# Fitting a minibinder to the sheet of a deaminase

The target is 2-iminobutanoate/2-iminopropanoate deaminase from Alphaproteobacteria: MIKRIEKTKIMHRVVEHSGVVYLGGVIADEVNGTSMRAQVTEVCGKIEKLLSDAGSDKSKLLSATVFITDMSQKAELNDVWTSWLPAEDLPCRATIGVSDLGQNVLIEIVVTAAA

The starting design is an 87-residue minibinder: GDAEVDALVAEFERRARARGKRPTPFEVHVLRTAHEAIAADPEFAASTEGPPVSVDVDGDDDLIPIPPGSSLDEVVEAFAAYLERRR

Predicted structure:
Amino acid sequence: MIKRIEKTKIMHRVVEHSGVVYLGGVIADEVNGTSMRAQVTEVCGKIEKLLSDAGSDKSKLLSATVFITDMSQKAELNDVWTSWLPAEDLPCRATIGVSDLGQNVLIEIVVTAAA
Amino acid sequence: GDAEVDALVAEFERRARARGKRPTPFEVHVLRTAHEAIAADPEFAASTEGPPVSVDVDGDDDLIPIPPGSSLDEVVEAFAAYLERRR
């Protein structure tokens, strides 16, 4: 059984199958003139909301694939990330440098979690 | 896709095995994702001078640099070398 939550024009933001919750890529809404720290903070909050909508929570994160356009900003990402998640709840993670995520978007995060 | 990506993953697994390692499903996912990012970047495909695509797994300063113009063979080797360094 596949459960699908939060439909948009081109995807569902949340899909659950076999005890795993998959989120679509999450970016900040406020991207004009905002710092990496500000965008990561908003993204983490949106992820937390989507997990809650699926009956999960950030303590159940399994994996995070993080896309950023400037690897020199990874320290700002990590500061917010480790303030948001207790050390024992950190998922496995990869951060990938890419050339473009759309206008003014510094970061996009795709996560999976246990249901 | 497709057959190219599946061949890439098979070669990654083969080289990892040659080093006494087994990639986790997440590490396979990261390889697939890095390949897609490279394939989608026209500057990477066209340039030998741009900044590298960089991958950082688990945030341990174990950077997997993938310079512009890297062949698929070089990408697989970079990931296999990362597996040798971890653990």
């Amino acid at each position: 059984m596949i459960k699908r939550i939060e439909k948009t024009k081109i995807m569902h933001r949340v899909v659950e199958h076999s005890g795993v919750v998959y989120l679509g890529g999450v970016i900040a809404d406020e991207v004009n003139g905002t710092s990496m720290r500000a965008q990561v903070t908003e993204v983490c909050g949106k992820i937390e909301k989507l997990l809650s909508d699926a009956g999960s929570d950030k303590s159940k994160l399994l994996s995070a694939t993080v896309f950023i356009t400037d690897m020199s900003q990874k320290a700002e990402l990590n500061d917010v990330w480790t303030s948001w998640l207790p050390a024992e709840d950190l998922p496995c993670r990869a951060t990938i440098g890419v050339s473009d995520l759309g206008q003014n978007v510094l970061i996009e995060i795709v996560v999976t979690a246990a249901a | 896709g497709d057959a190219e990506v599946d061949a890439l993953v098979a070669e990654f697994e083969r080289r990892a095995r040659a080093r006494g390692k087994r990639p986790t499903p997440f590490e396979v996912h990261v390889l697939r994702t890095a390949h897609e990012a490279i394939a989608a970047d026209p500057e990477f495909a066209a340039s030998t001078e741009g900044p590298p695509v960089s991958v950082d797994v688990d945030g341990d300063d174990d950077l997997i640099p993938i310079p512009p113009g890297s062949s698929l063979d070089e990408v697989v080797e970079a990931f296999a070398a990362y597996l040798e360094r971890r653990r």

The site centres on the target's strand residues from Ser63 to Phe67 and Cys92 to Gly97, bordered by Met71, Lys74 and Val98. On the binder's second helix, Phe26, Val30 and Thr33 rest against this surface, and His29 hydrogen-bonds to target Thr65. Along the binder's first strand and the following loop, Ser54, Asp56 and Asp58 pair backbone to backbone with target Gly97, Thr95 and Arg93, respectively.

All structures and effects on binding here are computed, not measured. Each step mutates the template, the best design so far.

## The strand pairing and the helix face

Step 1. Can S54V be regarded as beneficial for modelled engagement of the target?

Prediction: No, it is inconsequential, and the template stays. Valine keeps the binder strand's backbone hydrogen bond to target Gly97 and adds contact with target Met71. A backbone bond needs no particular side chain, and the extra nonpolar contact apparently adds little.

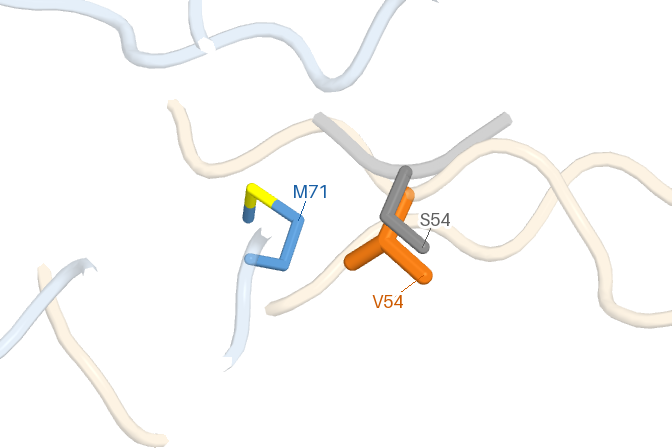
S54V beside target Met71, with the old side chain gray, the new one orange and the target's residues blue. Throughout, dashed lines are the polar contacts of just the one model drawn; some don't hold up in repeat predictions, and the text doesn't count them.

Step 2. Is the T33L/E74D variant predicted to bind the target more strongly?

Prediction: No, it appears to bind far more weakly and is dropped. In the template, binder Thr33 lies against target Phe67 and Ile96, while binder Glu74, on the fourth helix, makes no lasting contact. The variant cannot be placed reliably. Leucine may crowd a space that suits threonine, but the mutations are not tested separately.

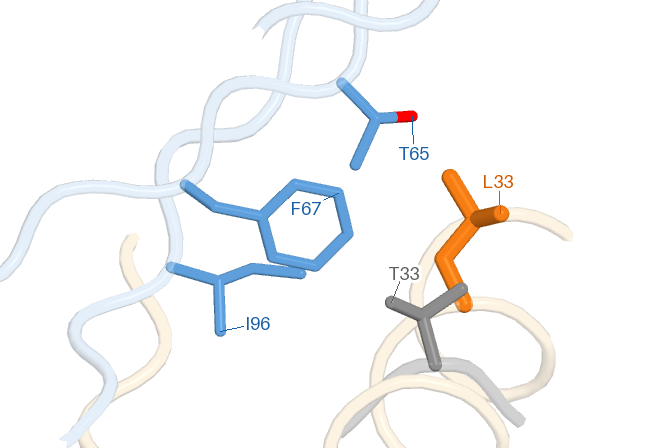
T33L with target Thr65, Phe67 and Ile96.

Step 3. True or false: the V30A variant would be expected to outperform the template in binding the target.

Prediction: False, it would underperform by a wide margin, so valine stays. Binder Val30 reaches from the helix to target Ala94, and with alanine no convincing complex forms. Since the target offers only a methyl group there, the binder probably has to supply the bulk.

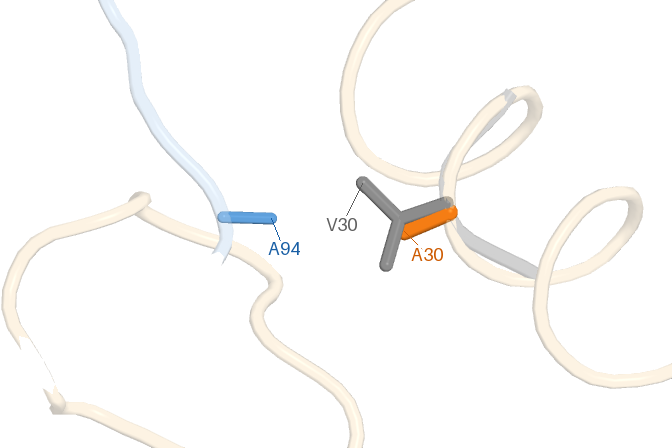
V30A near target Ala94, with the variant laid onto the earlier design's pose.

Step 4. Would A37L disrupt predicted binding to the target?

Prediction: No, it enhances binding and joins the template. Binder Ala37, further along the same helix, only grazes target Val98, whereas leucine settles against it. The longer side chain likely buries nonpolar surface that alanine leaves open.

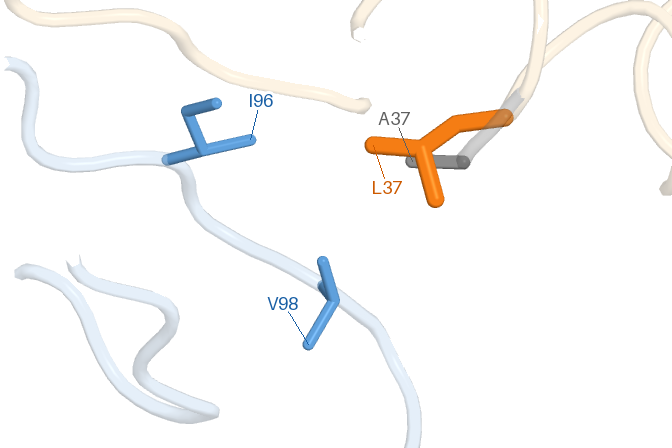
A37L with target Ile96 and Val98.

Step 5. Can S54I/V57L be regarded as beneficial for modelled engagement of the target?

Prediction: Yes, it is beneficial, and both mutations are carried forward. Binder Ile54 touches target Met71 and bonds to the Gly97 backbone, as Ser54 does in the Leu37 template. In the binder's loop, Leu57 skims target Arg93 and Ala94 much as valine does. The new contact is indirect: binder Asp58 gains a hydrogen bond to the backbone of target Ala94. The segment may sit more snugly, though neither mutation can take sole credit.

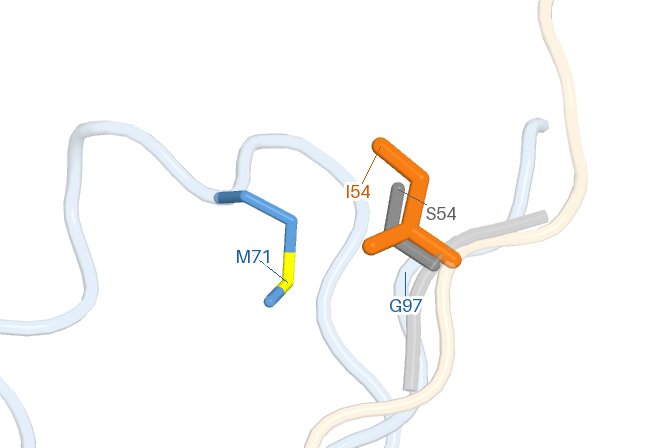
S54I with target Met71 and Gly97.

## The aromatic contact and the acidic segment

Step 6. Is the F26M variant predicted to bind the target more strongly?

Prediction: No, it appears to bind more weakly, so phenylalanine stays. Binder Phe26 covers target Ser63, Cys92, Arg93 and Ala94. Methionine reaches the same residues, but binder Val30 loses touch with target Ala94. A flat, rigid ring may seat the helix better than a flexible chain.

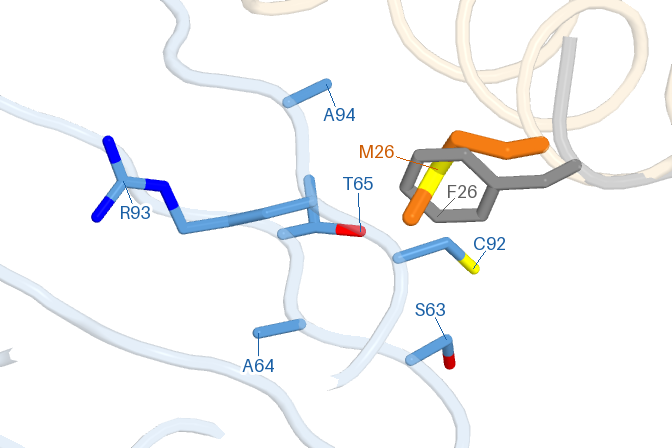
F26M among target Ser63 to Thr65 and Cys92 to Ala94.

Step 7. True or false: the F26L/D56V variant would outperform the template in computed binding.

Prediction: False, it would fall far short and is set aside. In the template, binder Asp56 forms a salt bridge with target Lys74, lies against target Thr95 and pairs with its backbone. The variant finds no dependable position. Valine cannot make the salt bridge, and leucine lacks the broad ring of binder Phe26, so either loss could be responsible.

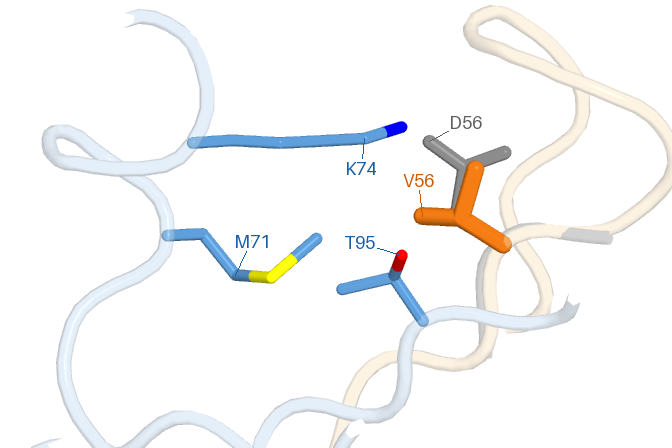
D56V with target Met71, Lys74 and Thr95.

Step 8. Would I54T disrupt predicted binding to the target?

Prediction: No, binding looks undisturbed, and the template keeps Ile54. Threonine preserves the contact with target Met71 and the backbone bond to target Gly97. Both side chains branch at the beta carbon, which suits a strand and may matter more here than hydrophobicity.

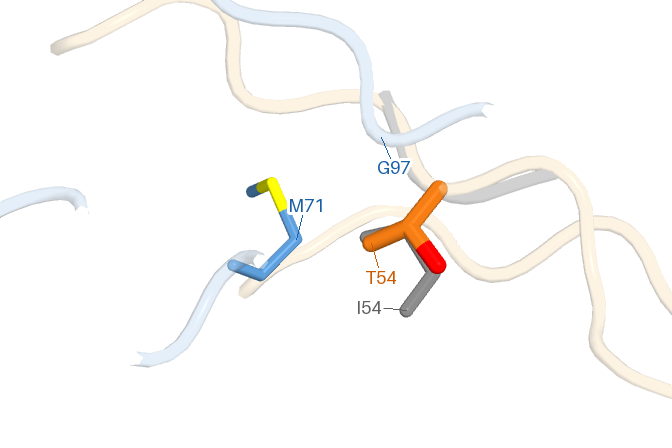
I54T with target Met71 and Gly97.

Step 9. Can F26Q/D56K be regarded as beneficial for modelled engagement of the target?

Prediction: No, it is highly detrimental and is not kept. No trustworthy arrangement of the chains emerges. Glutamine puts a polar amide where the binder's ring meets the sheet, while lysine replaces the acidic partner of target Lys74 with a like charge. Poorer packing and repulsion are both plausible causes.

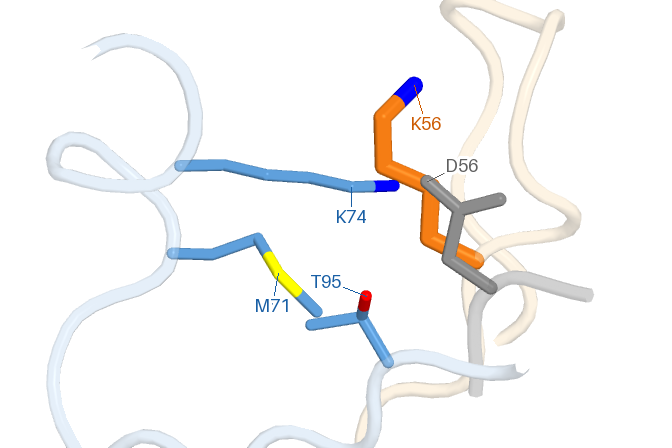
D56K with target Met71, Lys74 and Thr95.

Step 10. Is the F26Y/D58I variant predicted to bind the target more strongly?

Prediction: No, it appears to bind much more weakly, and the template stands. Binder Tyr26 keeps the ring's contacts and adds hydrogen bonds to target Thr65 and the backbones of Ala64 and Ala94. In the template, binder Asp58 forms salt bridges with target Lys74 and Arg93, nestles against Arg93 and Ala94, and hydrogen-bonds to Ala94 and Thr95. Isoleucine holds none of these, and binder Thr33 also parts from target Ile96. Loss of the aspartate's network is a likely cause, although burying the tyrosine hydroxyl could carry its own cost.

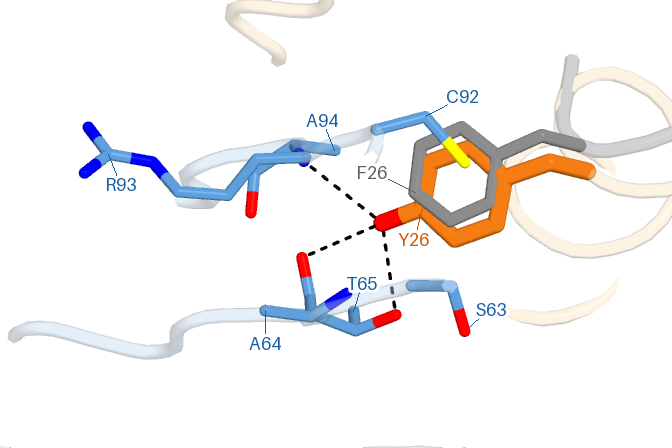
F26Y among target Ser63 to Thr65 and Cys92 to Ala94.

## The strand and its adjoining loop

Step 11. True or false: the I54A variant would be expected to outperform the template in binding the target.

Prediction: False, it would underperform, so isoleucine stays. Alanine still meets target Met71 and pairs with Gly97. Further along, however, binder Asp56 loses its packing against target Thr95, and binder Asp58 its bond to the target's Ala94 backbone. Alanine favors strands less than the other residues tried here, which may loosen the segment.

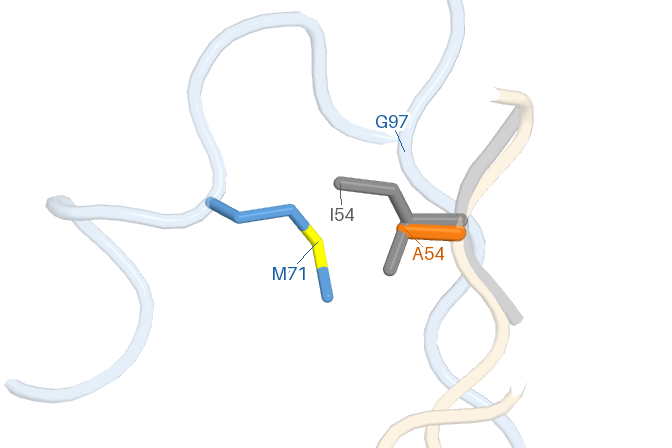
I54A with target Met71 and Gly97.

Step 12. Would L57D disrupt predicted binding to the target?

Prediction: Yes, binding is severely disrupted, and the mutation is dropped. Binder Leu57 only brushes target Arg93 and Ala94, yet the aspartate variant has no reliable placement. Such light contacts do not explain so large an effect. Another negative charge between binder Asp56 and Asp58 may distort the loop or be costly to bury.

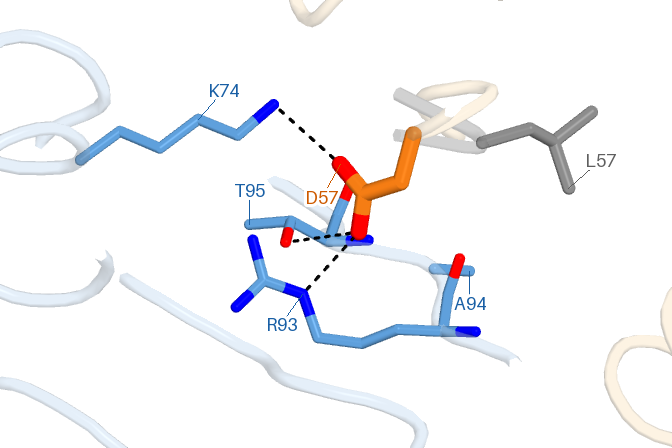
L57D with target Lys74, Arg93, Ala94 and Thr95.

Step 13. Can L57F be regarded as beneficial for modelled engagement of the target?

Prediction: Yes, it is beneficial, and Phe57 enters the template. Where leucine hardly reaches target Arg93 and Ala94, the ring rests against Ala94, presumably filling spare room. Binder Asp58 gives up its hydrogen bond to that residue's backbone, which suggests that this particular bond is dispensable.

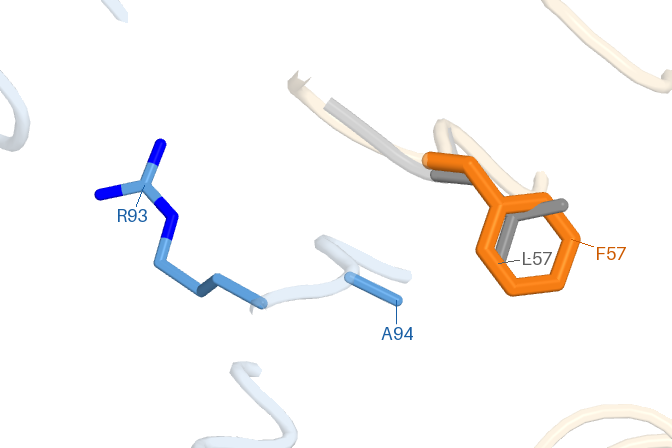
L57F with target Arg93 and Ala94.

## The helix, the strand and the outer surface

Step 14. Is the F26P/I54V variant predicted to bind the target more strongly?

Prediction: No, it appears to bind far more weakly and is discarded. The variant yields no credible complex. Proline removes the binder's ring from target Ser63 and Cys92 to Ala94, and may also disturb the helix. Valine, facing target Met71, is tolerated in step 1, so proline is the likelier cause, though it is not tested alone.

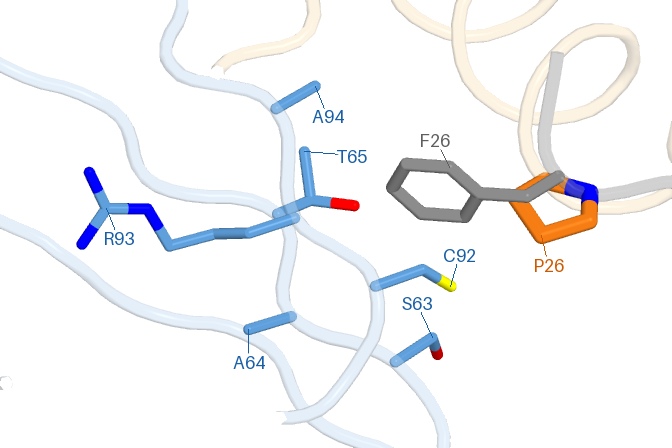
F26P among target Ser63 to Thr65 and Cys92 to Ala94.

Step 15. True or false: the V30I/V53I variant would outperform the template in computed binding.

Prediction: True, it would outperform it, and it becomes the template. Binder Ile30 keeps valine's contact with target Ala94 and extends to Thr65 and Ile96. On the binder's strand, Ile53 remains, like valine, at the fringe of target Ile96 and Gly97. The contacts suggest fuller packing at position 30, but a contribution from position 53 cannot be excluded.

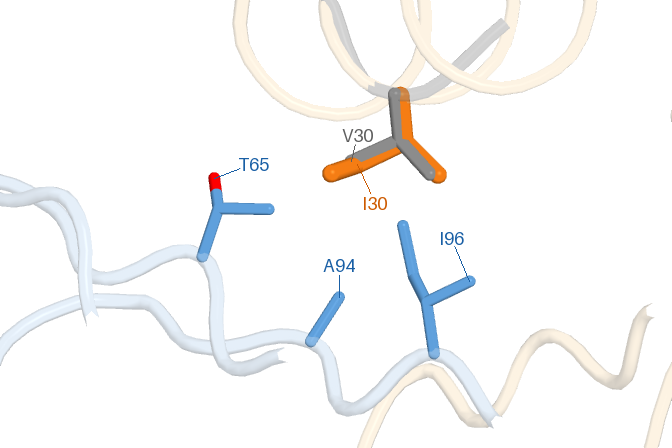
V30I with target Thr65, Ala94 and Ile96.

Step 16. Would R15E/E84R disrupt predicted binding to the target?

Prediction: Yes, binding is weakened, and neither mutation is kept. These positions, on the binder's first and fourth helices, have no persistent contact with the target before or after, yet binder Ile30 loses touch with target Ile96. The charge reversals may shift the binder's helices, but direct contacts offer no explanation.

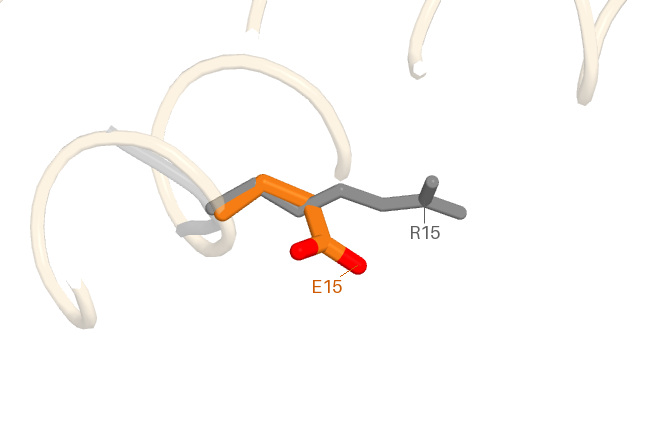
R15E, with no target residue near enough to be drawn.

## The whole interface

The best design carries V30I/A37L/V53I/S54I/V57F and is predicted to bind far better than the start, in a confidently modelled complex.

Its sequence is: GDAEVDALVAEFERRARARGKRPTPFEVHILRTAHELIAADPEFAASTEGPPIIVDFDGDDDLIPIPPGSSLDEVVEAFAAYLERRR

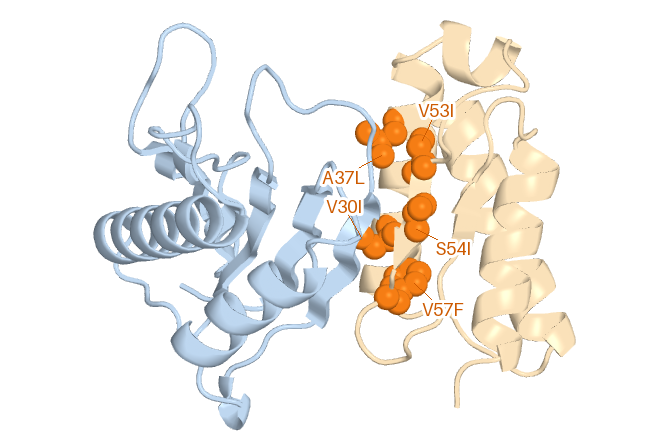
The whole final complex, with the target pale blue, the binder pale orange and the side chains that differ from the start as orange spheres.

The predictions favor a binder helix that fits closely over the target's sheet. That means phenylalanine at 26 against target Ser63 and Cys92 to Ala94, isoleucine at 30 across target Thr65, Ala94 and Ile96, and leucine at 37 against target Val98. Binder Thr33 keeps its place on target Phe67 and Ile96, and binder His29, never varied, bonds to target Thr65.

Alongside the helix, they favor a strand paired with the target's backbone, with a beta-branched residue at binder position 54. Aspartates at binder positions 56 and 58 answer the positive charge of target Lys74 and Arg93, and a large nonpolar side chain fits between them, phenylalanine being the best tried.

The predictions argue against alanine at binder positions 30 or 54, methionine at 26 and aspartate at 57. On the less direct evidence of paired mutations, they also discourage the other replacements tried for Phe26, leucine at 33, removing either aspartate, and reversing the charges at 15 and 84 together.